Q: The target is a thioesterase domain-containing protein: MPAQTNLKPVLTAAQINLLMETVFPQLNESAAAYEAIDVFPGGCIVRLNAGERHLRPGGTVSGPALFTLADIGGYVCVLSHAGPDALSVTTNLNINFVRKAEAGPIDGHCRILKLGKSLMVFDIDIVAGPEGHTIAHATGTYSIPPQSAANVVK

The starting design is an 88-residue minibinder: SNGLSEAEAAAKAAALLEEILELARITVSTQRMRKAEGDQPPSDEVKSRLRKLRKDAKEVQAKAPASLKNLMGFIMHAVEKLYAKVLN

Folding the sequences together gives this model.
Amino acid sequence: MPAQTNLKPVLTAAQINLLMETVFPQLNESAAAYEAIDVFPGGCIVRLNAGERHLRPGGTVSGPALFTLADIGGYVCVLSHAGPDALSVTTNLNINFVRKAEAGPIDGHCRILKLGKSLMVFDIDIVAGPEGHTIAHATGTYSIPPQSAANVVK
Amino acid sequence: SNGLSEAEAAAKAAALLEEILELARITVSTQRMRKAEGDQPPSDEVKSRLRKLRKDAKEVQAKAPASLKNLMGFIMHAVEKLYAKVLN
């Protein structure tokens, strides 16, 4: 399924990083590890700057760190294309780990497969190393809550 | 007193979001300088702008139509987080 490239972003990567640092400071509390790198119609690129705290025994990047990158990717997709009032939550995220990675920059290339009124479906290709090899791939769904319940009850 | 139309509230909300982003940008820049050069407190101008931002955001939230409740909720959340970060 191709990305929804007819979508129009409403926030830039720089704006998203500022908002995340303001409302979600615990994400990067000891270092700026997770960030939005780029936002474009129908997708985004997110980065994990993997340091020692993101490694498992044996020195490769942990599954939980890559899973967090995938989750941030979905969040950035919704925030950048649906806006900050979306109040979205992850309902499903499935990841396959296909190659080990060392510390350093790891990029997630997100594609918005469907942005509807009540949900967003995306995938993310997580790549690392000088050749940009896929190390993990995830698919996920974010729910987008309706407008305020007070509006409906009224 | 007057409630805001949807168009008026949306315009004010956009202005609030722009100020949030600008003060967040300044705060990040200041924190980088503090790490490199030692502890420097936020400027009186930044504090004043933030107090005004919080006041303005509360007023818009109170007057905004229900259709903008989610957006104003996010704005207030972001303002309160930034307020706590800068003004303790």

Where do they meet?

A: Binder helix 1 lays L21 against target Q15, L18 and L19, with A24 and R25 also on target L18. Helix 3 reaches target L19, E21, T22 and V23 and the target loop at P84 and D85. All structures and effects on binding here are computed, not measured.

Q: Binder H77 rests on target V23, while K52 and A64 have no lasting contact. Does K52T/A64T/H77R weaken binding?

A: Yes, predicted binding is far weaker, with no reliable pose. Arginine may suit the nonpolar valine poorly, but no edit is isolated.

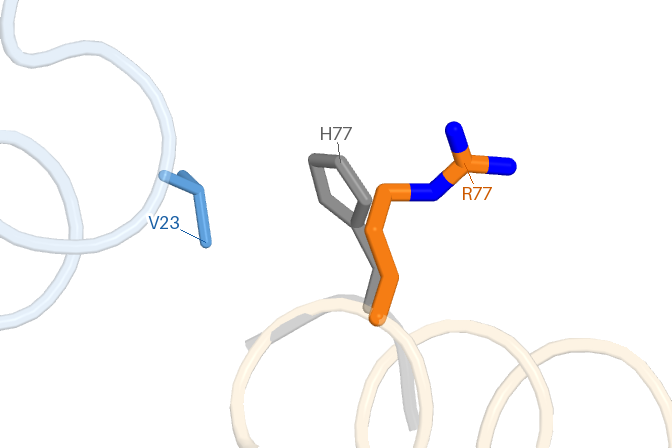
H77R overlaid on the earlier pose by target V23, with the old side chain gray, the new orange and target residues blue. Throughout, dashed lines are the polar contacts of just the one model drawn; only those that persist from model to model count as bonds in the text.

Q: Binder F74 contacts target L19, V23 and P84; A78 grazes target T22 and V23, and A66 target S148 and N151. Does A66P/F74Q/A78R bind more tightly than the template, our best design so far?

A: No, modelled binding is far weaker, and placement is uncertain. Polar groups may fit this largely hydrophobic patch badly.

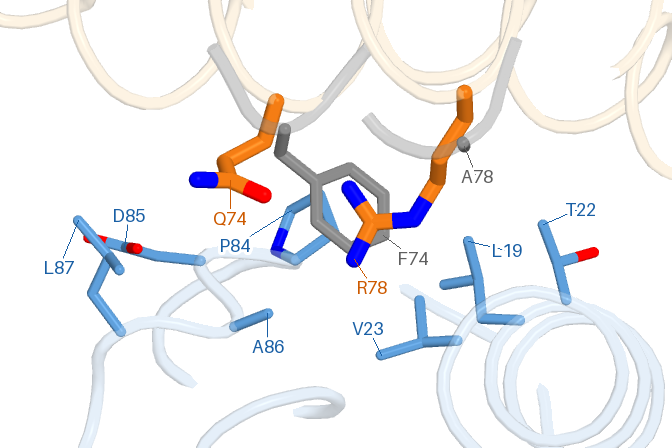
F74Q and A78R near target L19, T22, V23 and P84.

Q: Does T27I/A78Q bind better? It changes that alanine again, plus a helix 1 threonine without steady contact.

A: No, it is predicted to bind far worse and has no convincing pose. Glutamine, like arginine, may be too large at position 78.

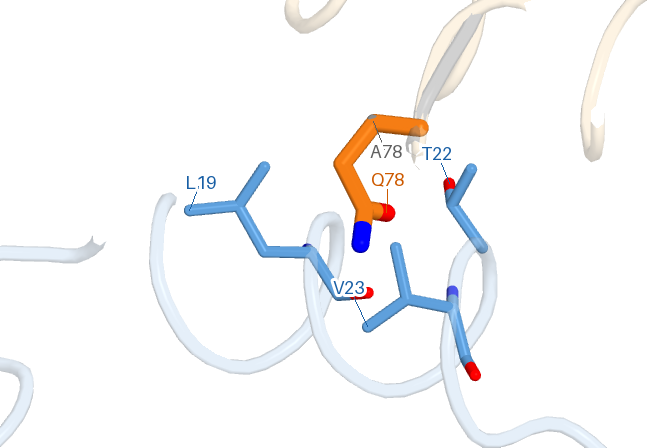
A78Q overlaid on the earlier pose by target L19, T22 and V23.

Q: Binder L71 lies against target D85, while K69, also in helix 3, has no regular partner. Would T27I/K69V/L71I hold on more firmly?

A: Yes, more firmly in the prediction, and it becomes the template. The binder shifts: I71 meets target P84 and V152, L17 gains target P84, F74 gains target D85, and L21 loses target L18. I27 and V69 make no steady contact, so branched I71 may be reseating the binder, though it is not isolated. Tolerance of T27I also casts suspicion on A78Q in the previous mutant.

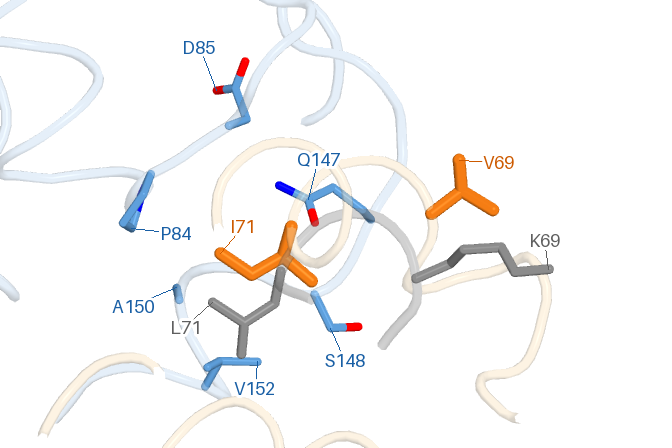
L71I and K69V near target P84, D85 and V152.

Q: Binder F74 now spans target L19, V23 and P84 through A86, H77 meets target V23, and loop residue S5 has no stable partner. Does S5D/F74A/H77G weaken binding?

A: Yes, computed binding is far weaker, without a dependable pose. Removing both rings probably strips away packing, and glycine may loosen helix 3.

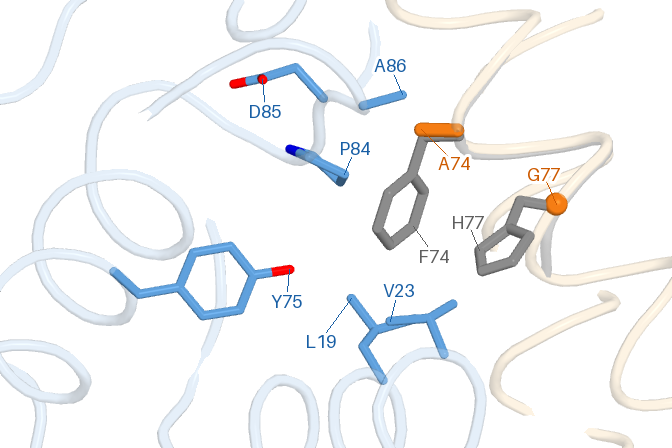
F74A and H77G overlaid on the earlier pose near target L19, V23 and P84.

Q: Binder Q31, in helix 1, only brushes target E21. Does Q31R/F74M, which also replaces that phenylalanine, bind more tightly than the template?

A: No, predicted binding is far weaker, and no clear pose emerges. Flexible methionine may be a poor substitute for a flat ring here.

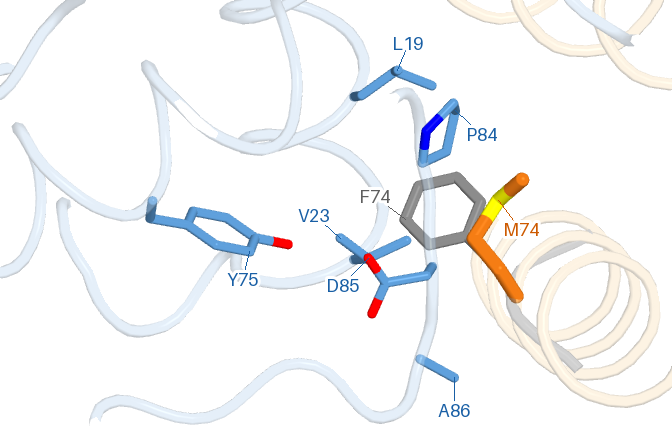
F74M overlaid on the earlier pose near target L19, V23 and P84.

Q: Binder R34 has no lasting target contact. Does Q31R/R34L improve binding?

A: Yes, predicted binding rises greatly, making this the template. R31 hydrogen-bonds to the backbone of target E21 and T22 and lies against target P25. The pose shifts, bringing A24 and I27 onto target T22 and R32 into a salt bridge with target E21, while F74 leaves target L19 and P84. Arginine's reach and hydrogen-bond donors probably suit the backbone carbonyls. L34 has no steady contact but could help indirectly.

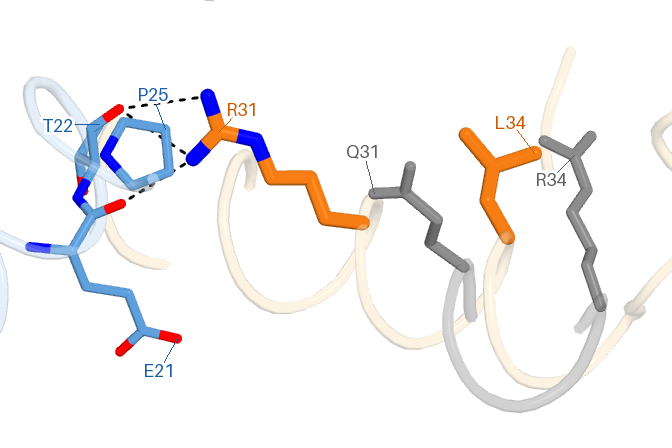
Q31R and R34L by target E21, T22 and P25, with the old binder overlaid on the new pose.

Q: In the binder's loop, A66 skims target D85 and Q147, and L68 target P84 and D85. Would R31L/A66I/L68K, which also replaces that arginine, hold more firmly?

A: No, less firmly as modelled. L31 and I66 lack steady contacts and K68 only grazes target D85, though L17 gains target L11. Leucine's side chain cannot make arginine's hydrogen bonds, a likely cost.

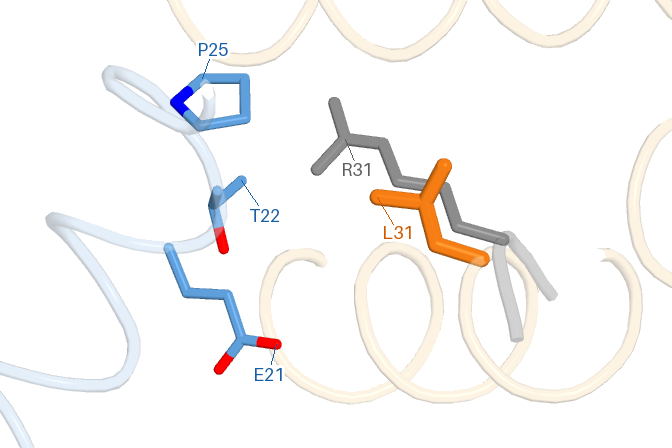
R31L by target E21, T22 and P25.

Q: Binder L17 brushes target L11 and P84, A24 sits on target L18 and T22, and R32 pairs with target E21. Does L17F/A24T/R32H weaken binding?

A: Yes, it is predicted to be weaker. F17 packs against target L11 and P84, and T24 keeps alanine's partners, but H32 trades the salt bridge for a hydrogen bond. L21 also loses target L19, and I71 target P84. Both charge pairing and packing may suffer.

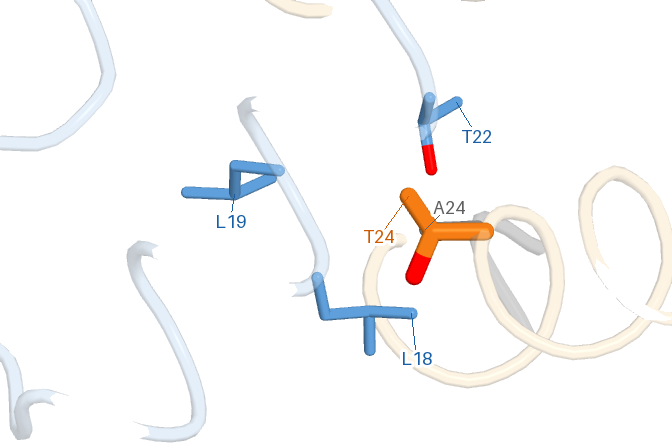
A24T by target L18, L19 and T22.

Q: Binder L21 covers target Q15, L18 and L19. N70 hydrogen-bonds to target D85 and touches target L87, near L68's light contacts. Does L21Y/L68H/N70Y bind more tightly?

A: No, computed binding is weaker. Y21 adds target L11, H68 grazes target D85, and Y70 keeps its packing and backbone hydrogen bond but loses asparagine's side-chain bonds. That loss or the bulk at 21 could be responsible.

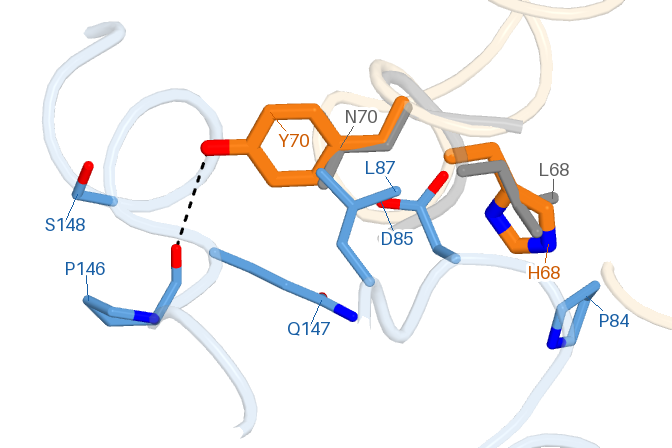
N70Y and L68H near target P84, D85 and L87.

Q: Binder F74 now rests on target V23 and L87. Does changing it alongside 68 and 70, in L68F/N70Y/F74Q, improve binding?

A: No, predicted binding stays about the same, so the template stands. F68 makes only light contact, Y70 again loses side-chain bonds, Q74 keeps target V23, and L17 gains target L11. The ring at 74 seems less important in this pose.

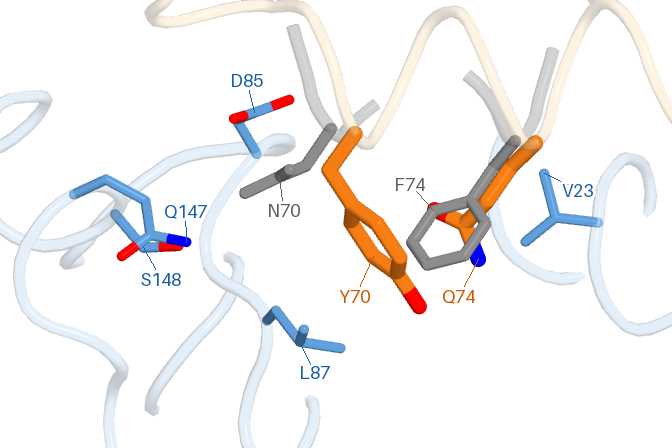
N70Y and F74Q near target V23, D85 and L87.

Q: Binder V28 nestles against target E21 and T22, while A66 makes only glancing contact. Would V28I/A66G hold more firmly?

A: No, the expected hold is weaker. I28 loses target T22, and G66 merely skims target D85, Q147 and S148. Isoleucine may fit less neatly, or glycine may slacken the loop.

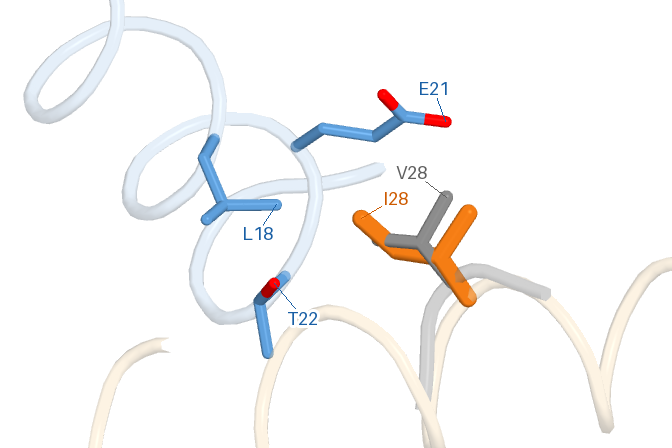
V28I by target L18, E21 and T22.

Q: Binder A24 and R31 both engage target T22. Does A24L/R31N weaken binding?

A: Yes, greatly, in the prediction. L24 adds target L19, but N31 has no steady contact. The binder shifts toward target L11, and V69 and N70 lose their backbone hydrogen bonds to target D85. Asparagine is probably too short, and leucine may wedge the helices apart.

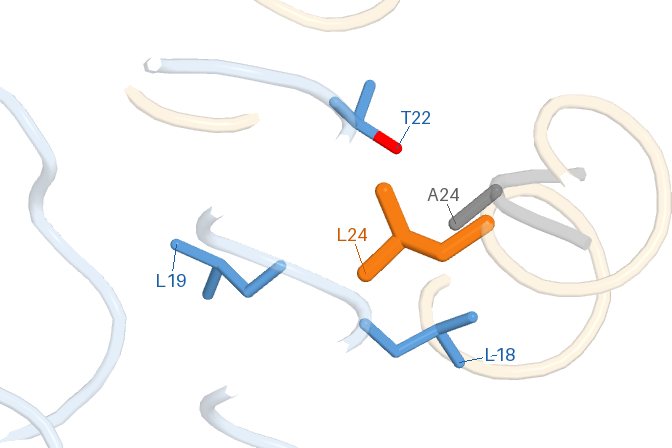
A24L by target L18, L19 and T22.

Q: Binder I75, in helix 3, lightly meets target T22 and V23, and V28 sits on target E21 and T22. Does V28Q/I75W bind more tightly?

A: No, modelled binding is far weaker. W75 packs against target L19, T22 and V23, but Q28 keeps only target T22. R31 and R32 lose their bonds to target E21, and N70 its bond to the backbone of target D85. Tryptophan's bulk may displace these polar contacts.

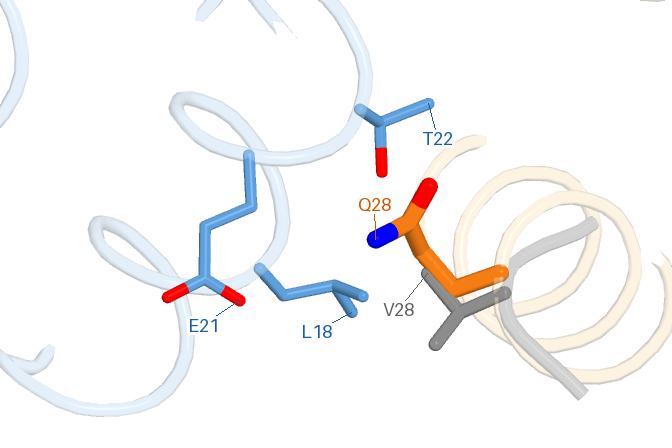
V28Q by target L18, E21 and T22.

Q: Binder L17 and A66 only graze the target, whereas N70 bonds to target D85. Does L17F/A66H/N70Y bind better?

A: No, predicted binding is about the same. F17 packs against target L11, L19 and P84, and H66 and Y70 reach target N151. These gains may offset losing asparagine's side-chain bonds and I71's packing against target D85.

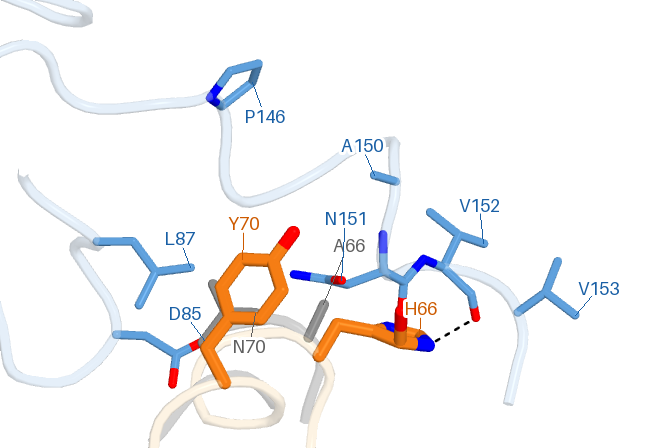
N70Y and A66H near target D85, L87 and N151.

Q: Would A24Q/R31H/L68K hold more firmly? It replaces partners of target T22 and the leucine skimming target P84 and D85.

A: No, far less firmly by prediction. With no trustworthy pose, contacts cannot explain it, though crowding at 24 and losing R31 would fit earlier mutants.

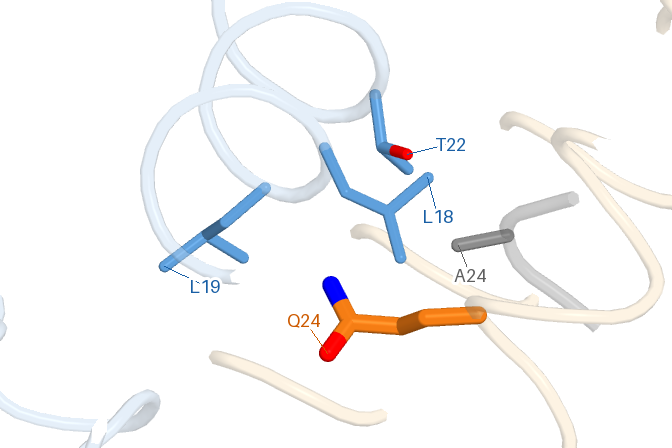
A24Q by target L18, L19 and T22.

Q: Which design is best overall?

A: The template carrying T27I/Q31R/R34L/K69V/L71I, predicted to bind far better than the start, with a confidently modelled interface: SNGLSEAEAAAKAAALLEEILELARIIVSTRRMLKAEGDQPPSDEVKSRLRKLRKDAKEVQAKAPASLVNIMGFIMHAVEKLYAKVLN

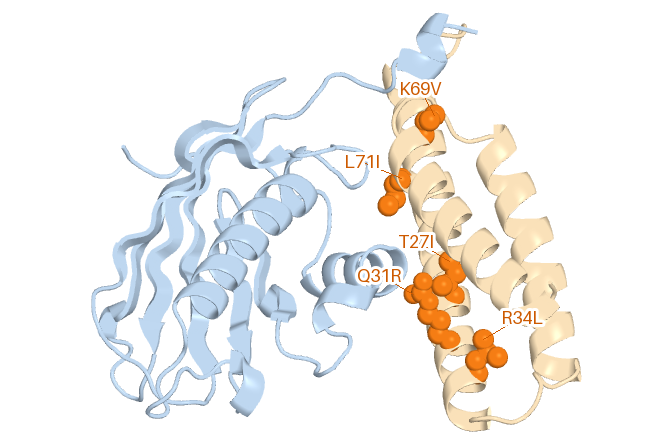
The final complex, with the target pale blue, the binder pale orange and changed side chains as orange spheres.

Q: What does this target want from a binder?

A: The predictions favor compact nonpolar side chains against the target helix from Q15 to T22: binder L21, a small A24, I27 and V28. Beside them, they favor long, positive side chains, with R31 reaching the backbone of target E21 and T22, and R32 pairing with the charge of target E21.

On binder helix 3, they favor backbone hydrogen bonds from V69, N70 and I71 to target D85, with I71 against target P84 and F74 against target V23 and L87. Tyrosine at 70 and glutamine at 74 are tolerated in some combinations, although every mutant replacing F74 before R31 and L34 are both in place fares far worse.

They disfavor replacing R31 or enlarging positions 24, 28, 75 and 78, with the caution that each such edit comes alongside others.